# Designing a minibinder against Halobacteriales Dps

The binder covers a helical surface of Dps, the DNA starvation/stationary phase protection protein from Halobacteriales, where charged and polar side chains surround a few exposed hydrophobic ones. All structures and binding outcomes here are computed predictions, and none comes from an assay.

Target sequence: MSQSQQSIQQQPSTASRPTGAGQSQPPSTMGGQQFPVRSNLPDEVRATSIDLLNQTLADLSAVTMQLKHAHWNVKGIEFYQLHELFEDLYEDFEPHIDAVAERASALGGRPIGTAGAVAQQTTIPPLSHDRVDGQSMLREVADRLAVLDANLYQHIETANQQGDLDTADLLNEVSRDVTKAQWFVESHLQVPQSQGGQQRGAPQQGAPAQQR

Starting binder: SNIDFDELSKETVEEMLELVEESGDEEMLEMFEEFREELEETGELENQEFSEPHKRFFERFTRKFFLQYR

Predicted structure:
């Protein structure tokens, strides 16, 4: 244990550490490159892509388990179809976790997918554990899908702008499945019928209230 | 083209379908054809009155299509 001389490594260490944690982690240089690889991409581009992929790994892992949680817990009159909807969406998303992690590895990064790390890294809000009715679950899932969608869009732009086209292509594939999930989830939401143009068949009614 | 893909309409659906077909992307084509079939089944293409979920899907789909294929 004696070799925990990290503290002697003067990390920037000089600086006061805002968190007491950074102690034994290796220093991050230029965005997280960790292992040598043979790659056409500049080191700085790979480091940025590794960071994007690890953030996506955390966010996608969080949403994917939330879909399975919803599958286990949904109750109410729409149970059967929502039970299956959430399971189908879980099955669509789950392989993307592996693909995202493996891309990070291919770039020389370290994919980080443990439950504790995901909980600390994700930007996806946690689900409420107290709500099991279908409409509440659908709204919470839709809100989380929207966060994931916005994050993916930004990451794809960054990967494109830096010329990491393979990372951009992978994230586009994930993003398409998120878009389809949003469509299916949002189509189950019960929306009040307050649109002005369709009330009570106004267009077909003409003017029968004729007491004219 | 002067078509504004920010609006879901019968015209923009058909124009997007042509663009997706020309792209050769079979997965996007299958997804968009499924969407168009739903619009036909619900009567929304005929009535030109679209639900909010369908408007949002169309906006997201077209935005991502142009992000990928310019």

The 70-residue binder meets the target with its second and third helices, touching a stretch from D149 to S187. Any residue numbered above 70 belongs to the target, and every swap is in the binder. Each round is built on, and compared with, the running best, which is initially the starting design.

## Round 1: H54N

H54N is predicted to be tolerated, with no clear change in binding. H54, on the binder's third helix, rests against the target's W183, whereas asparagine forms a hydrogen bond to that tryptophan. The polar contact seems an even trade for ring packing, and the starting design remains the running best.

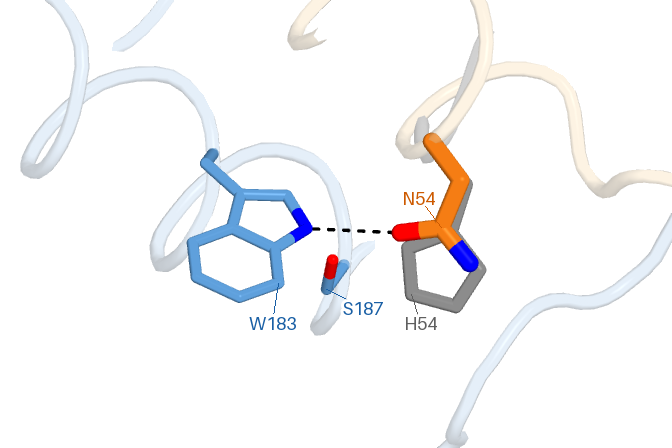
H54N beside target W183 and S187, with the old side chain in gray, the new one in orange and target residues in blue. Dashes in these pictures mark polar contacts in a single prediction; the text counts only contacts that most of the models share.

## Round 2: R63I

R63I is predicted to be severely damaging. On the third helix, R63 forms a salt bridge with the target's D149 and lies against Y153. The variant cannot be placed on the target with confidence, so its contacts are unknown. Short, branched and uncharged, isoleucine probably lacks the reach to stand in for arginine, and R63 stays.

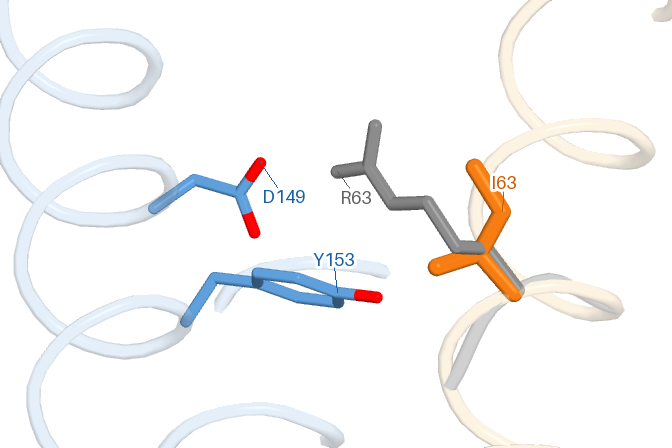
R63I near target D149 and Y153, with the variant laid onto the earlier design's pose.

## Round 3: M28Y

The prediction for M28Y is advantageous. Methionine at this second-helix position leans only on the target's R176. Tyrosine keeps that contact, and also packs against N172 and hydrogen-bonds to it. A flat ring with a polar tip plausibly suits an arginine lying next to an asparagine.

Elsewhere, binder E27 gains packing against R176 and L67 against E157, while Q68 gives up its hydrogen bond to R176. M28Y is carried forward in the new running best.

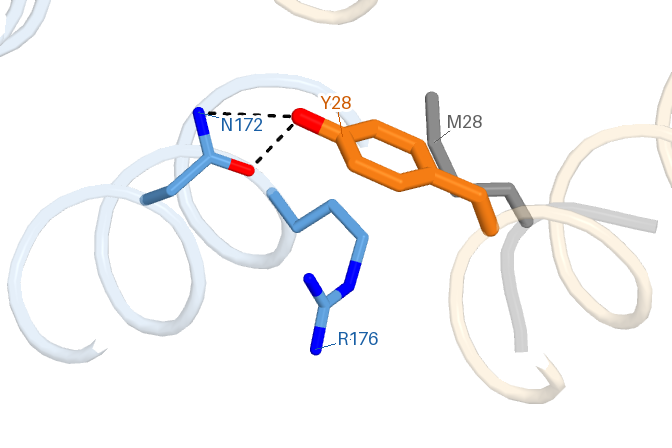
M28Y with target N172 and R176.

## Round 4: H54N

With Y28 in place, H54N is again predicted to be tolerated, neither helping nor hurting noticeably. Packing on the target's W183 gives way to a hydrogen bond as before, and this time the binder also shifts on the target. The running best keeps H54.

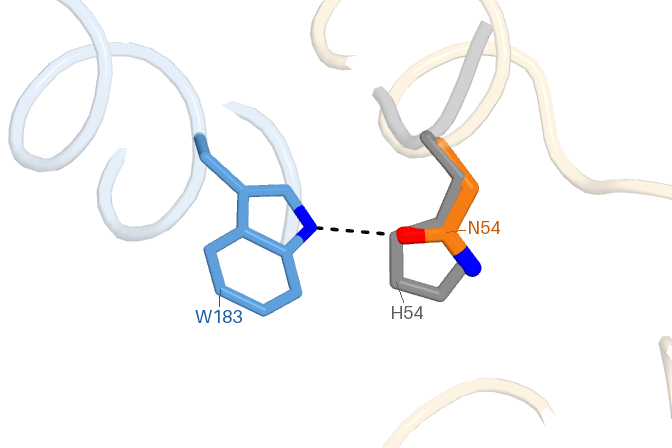
H54N next to target W183.

## Round 5: Q68K

Q68K is predicted to be advantageous. In the running best, Q68, near the end of the third helix, touches the target's N172 and hydrogen-bonds to it. Lysine loses that bond but keeps the packing and forms a salt bridge with D169. The backbone of binder K64 also gains a hydrogen bond to N172.

A long, positive side chain appears well matched to this acidic edge of the site. The running best now carries M28Y/Q68K.

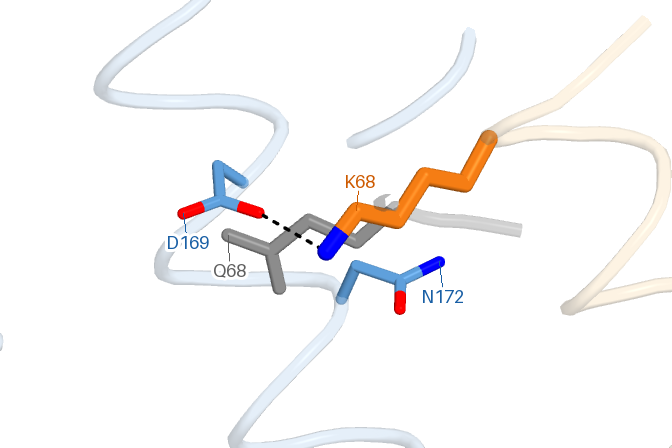
Q68K with target D169 and N172.

## Round 6: R60Y

For R60Y, the predicted effect is heavily damaging. R60, midway along the third helix, lies against the target's Q182 and pairs with the negative charge of E186. Tyrosine does neither, settling against D149 and T179, while binder P53 picks up a contact with Q190. The new packing apparently cannot make up for the lost salt bridge, and the swap is dropped.

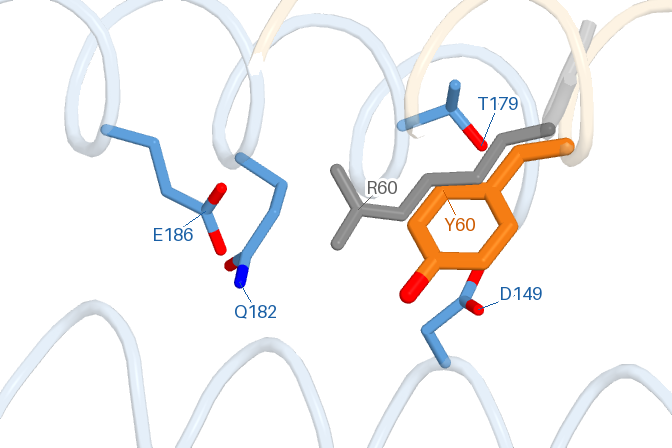
R60Y among target D149, T179, Q182 and E186.

## Round 7: F57I

F57I is also predicted to be very damaging. The ring of F57, on the third helix, sits against the target's T179 and W183. With isoleucine, no reliable binding arrangement emerges. Both residues are hydrophobic, which suggests that the size and flat face of phenylalanine matter beside the tryptophan. F57 is retained.

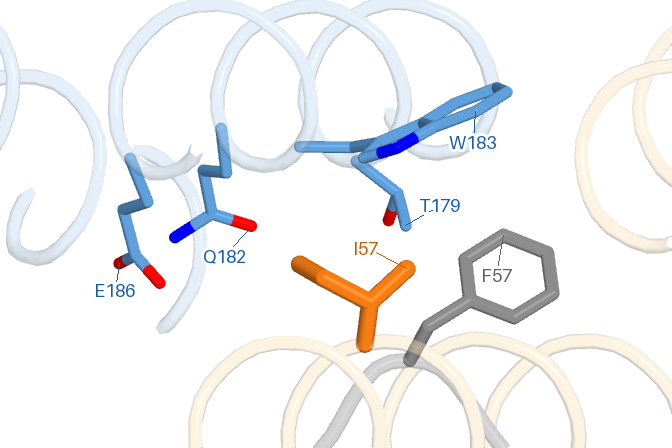
F57I with target T179, Q182, W183 and E186.

## Round 8: K64Y

K64Y comes out as strongly damaging in the prediction. The third-helix lysine forms a salt bridge with the target's D149, hydrogen-bonds to S175 and T179, and packs on S175, while its backbone bonds to N172.

The tyrosine variant has no dependable modelled position on the target, leaving the cause uncertain. A bulky, rigid ring may fit poorly where a flexible chain lay. The running best is unchanged.

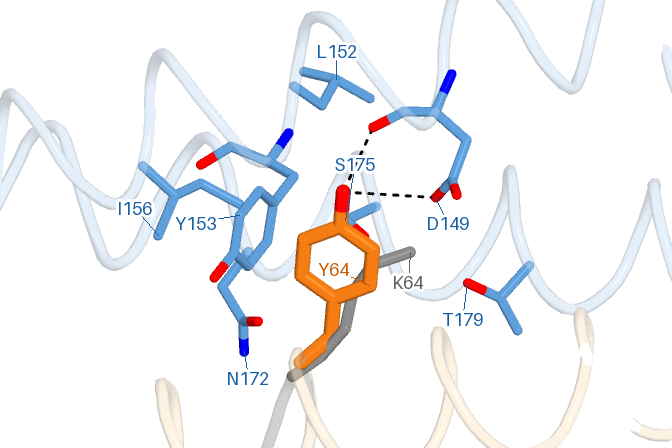
K64Y amid target D149, L152, Y153, I156, N172, S175 and T179.

## Round 9: P53K

P53K is predicted to be damaging. Lysine touches the target's E186 and S187 just as proline does, without gaining a salt bridge to the glutamate, and the binder's neighboring H54 loses its packing on W183. Proline often favors the first turn of a helix, so it may help position this end of the third helix. The swap is not kept.

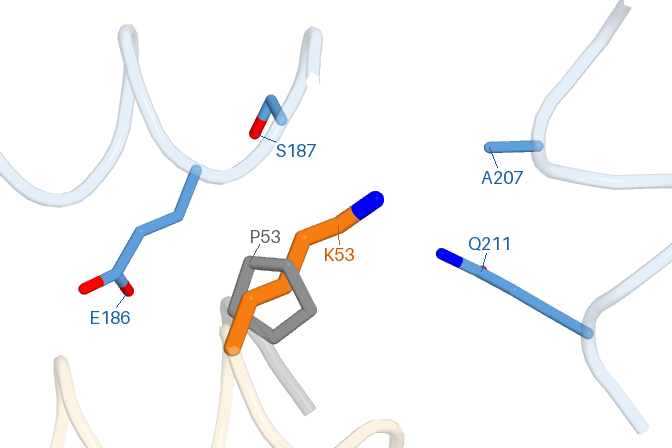
P53K with target E186, S187, A207 and Q211.

## Round 10: E27L

Predicted binding hardly moves with E27L, making it a tolerated swap. E27, on the second helix, both packs against the target's R176 and forms a salt bridge with it. Leucine keeps only the packing. The charge pair therefore looks dispensable, perhaps because nonpolar contact compensates, but with no clear gain E27 stays.

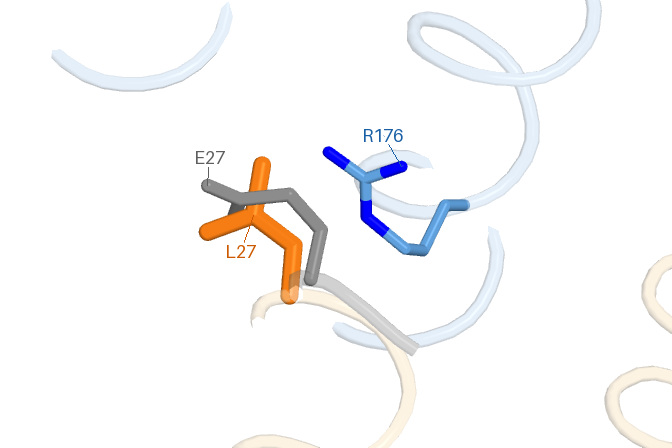
E27L beside target R176.

## Round 11: Y28F

Y28F, which removes just a hydroxyl group, is predicted to be damaging. Phenylalanine still rests on the target's R176 but loses both the hydrogen bond and the packing with N172. The binder shifts, and the bond from its K64 backbone to N172 disappears too. The hydroxyl seems to be an important part of what tyrosine offers, and Y28 remains.

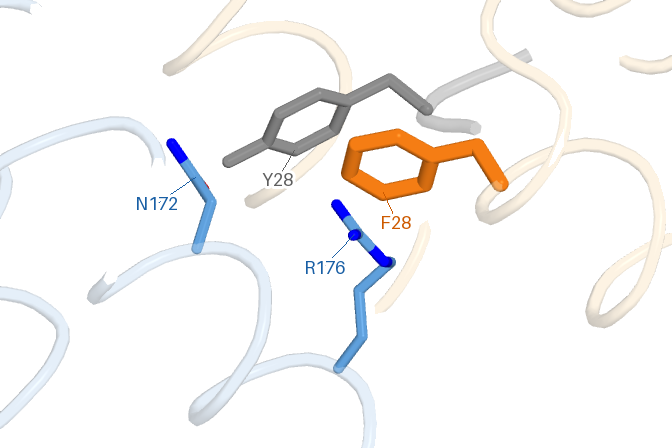
Y28F with target N172 and R176.

## Round 12: R60T

R60T is predicted to be highly damaging. Threonine touches only the target's T179, giving up arginine's contact with Q182 and its salt bridge to E186. In addition, binder K68 ends up close to the target's R176, which carries the same charge. Lost pairing and new repulsion may both contribute, and the swap is set aside.

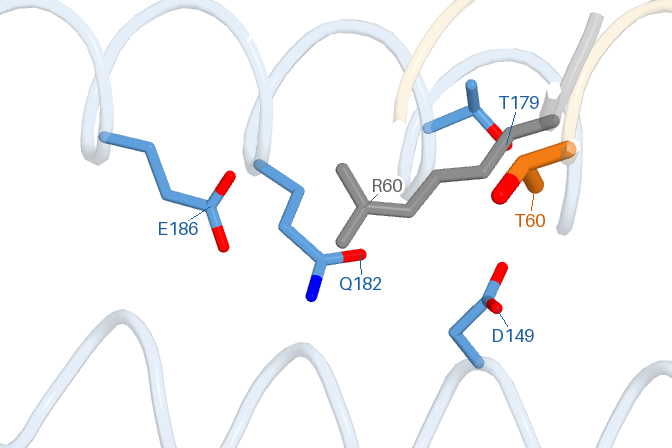
R60T among target D149, T179, Q182 and E186.

## Round 13: R60N

R60N brings another large, damaging change in predicted binding. Asparagine only grazes the target's D149, T179 and Q182, and leaves E186 out of reach. Aromatic and small polar replacements have now fared similarly, all without the E186 salt bridge. Position 60 appears to need arginine's length and positive charge, so R60 stays.

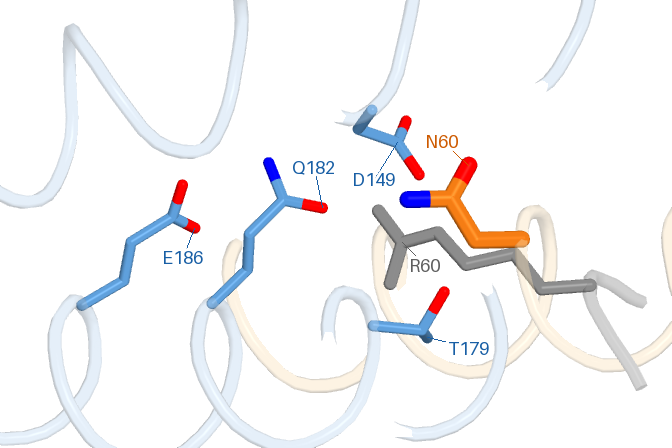
R60N with target D149, T179, Q182 and E186.

## Round 14: Y28R

The model predicts Y28R to be damaging. Arginine packs on the target's R176, as tyrosine does, but this brings positive charges together. It hydrogen-bonds to the backbone of N172 without keeping tyrosine's packing on that residue, and binder K64 loses its own backbone bond to N172. Repulsion and a looser fit are likely reasons, and the running best keeps Y28.

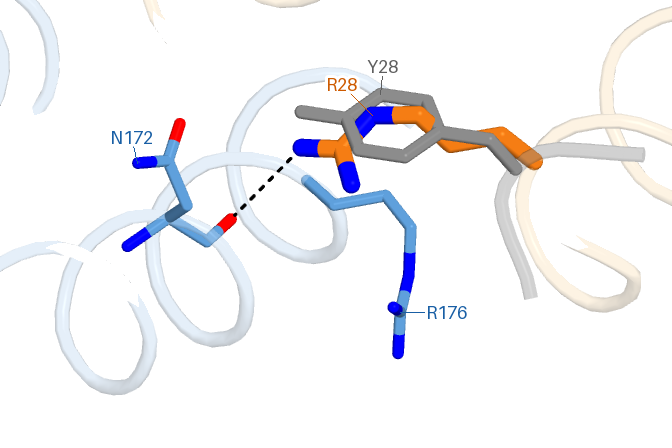
Y28R beside target N172 and R176.

## Round 15: K68Y

K68Y is predicted to be damaging as well. Tyrosine packs against the target's D169 and N172, but offers D169 only a neutral hydrogen bond in place of lysine's salt bridge. Once more, the bond between the binder's K64 backbone and N172 is lost. Together with the glutamine comparison, this points to a preference for positive charge here. K68 is kept.

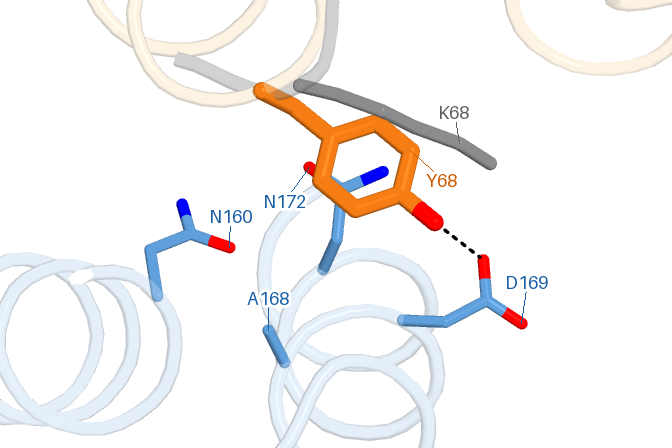
K68Y with target N160, A168, D169 and N172.

## Round 16: E27D/K64L

Together, E27D/K64L are predicted to be advantageous. Aspartate at 27, though shorter than glutamate, preserves the packing and salt bridge with the target's R176. Leucine at 64 gives up lysine's salt bridge to D149 and hydrogen bonds to S175 and T179. It keeps the backbone bond to N172 and the contact with S175, and adds packing against N172 and R176.

Leucine may fit snugly against the target helix where tyrosine is too bulky, and it avoids the cost of shedding water from a charged group. Neither swap is tried alone, however, so the gain belongs to the pair. Both enter the running best.

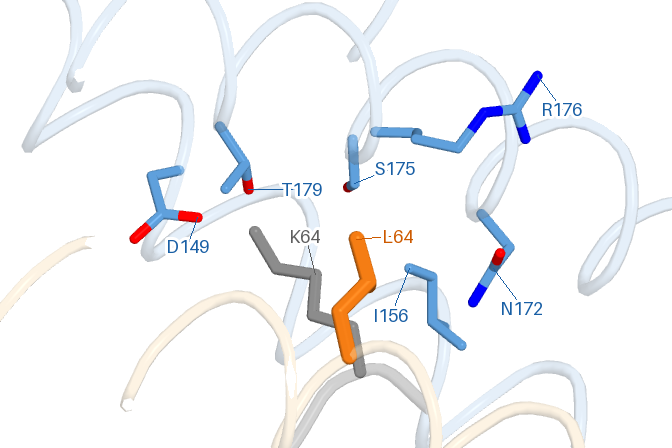
K64L with target D149, I156, N172, S175, R176 and T179.

## Round 17: H54N/E59Q

H54N/E59Q is predicted to be tolerated, leaving binding about level. Asparagine at 54 again replaces packing on the target's W183 with a hydrogen bond, and the binder shifts somewhat. Position 59, also on the third helix, has no lasting contact with the target as either glutamate or glutamine. Neither swap is carried forward.

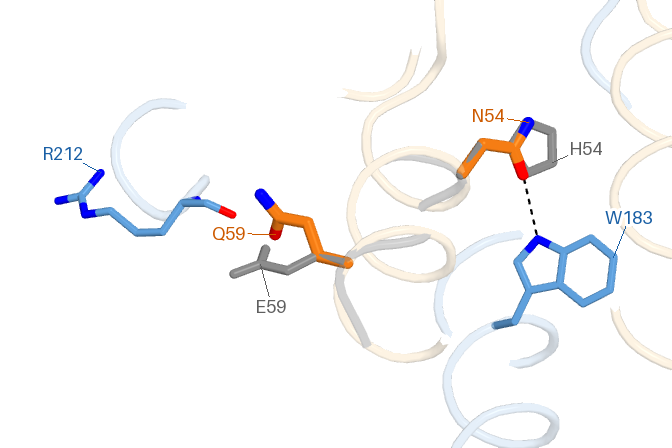
H54N/E59Q with target W183 and R212, the old binder laid onto the new pose.

## Round 18: E59Q

On its own, E59Q is tolerated, with essentially no predicted effect. Neither side chain engages the target steadily, which probably explains why removing the charge matters so little. The running best keeps E59.

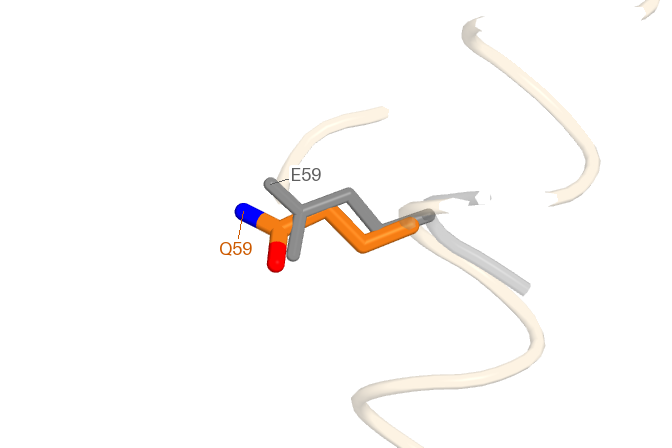
E59Q, with no target residue close enough to be drawn.

## The best design

The overall best is the round 16 design, carrying E27D/M28Y/K64L/Q68K. It is predicted to bind far better than the starting design, and its interface is modelled with confidence.

Final sequence: SNIDFDELSKETVEEMLELVEESGDEDYLEMFEEFREELEETGELENQEFSEPHKRFFERFTRLFFLKYR

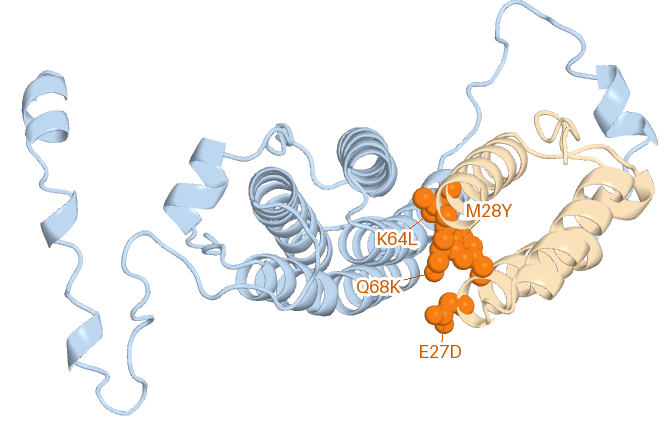
The whole final complex, with the target in pale blue, the binder in pale orange and side chains that differ from the start as orange spheres.

## What this target wants from a binder

Around the target's W183, the predictions favor a broad aromatic side chain at binder position 57, also covering T179. Binder F35, E38, H54 and E34 surround the tryptophan, with E34 pairing with K180. Asparagine serves about as well at 54, while proline is preferred to lysine at 53.

Near the target's acidic residues, they favor long, positive side chains: R60 for E186, which binder R56 also pairs with, and K68 for D169. Arginine is much preferred to isoleucine at 63, although in the final model it lies against Y153 without its D149 salt bridge. Binder L67 covers Y153 and I156 alongside it.

At the target's N172 and R176, the predictions favor tyrosine at 28, which both packs and hydrogen-bonds, and leucine at 64 in combination with aspartate at 27. Position 27 also accepts glutamate or leucine, and 59 accepts glutamate or glutamine.

The changes to avoid, by these predictions, are isoleucine at 57 or 63, uncharged replacements at 60 or 68, tyrosine at 64, loss of the hydroxyl at 28, and a positive charge crowding the target's R176.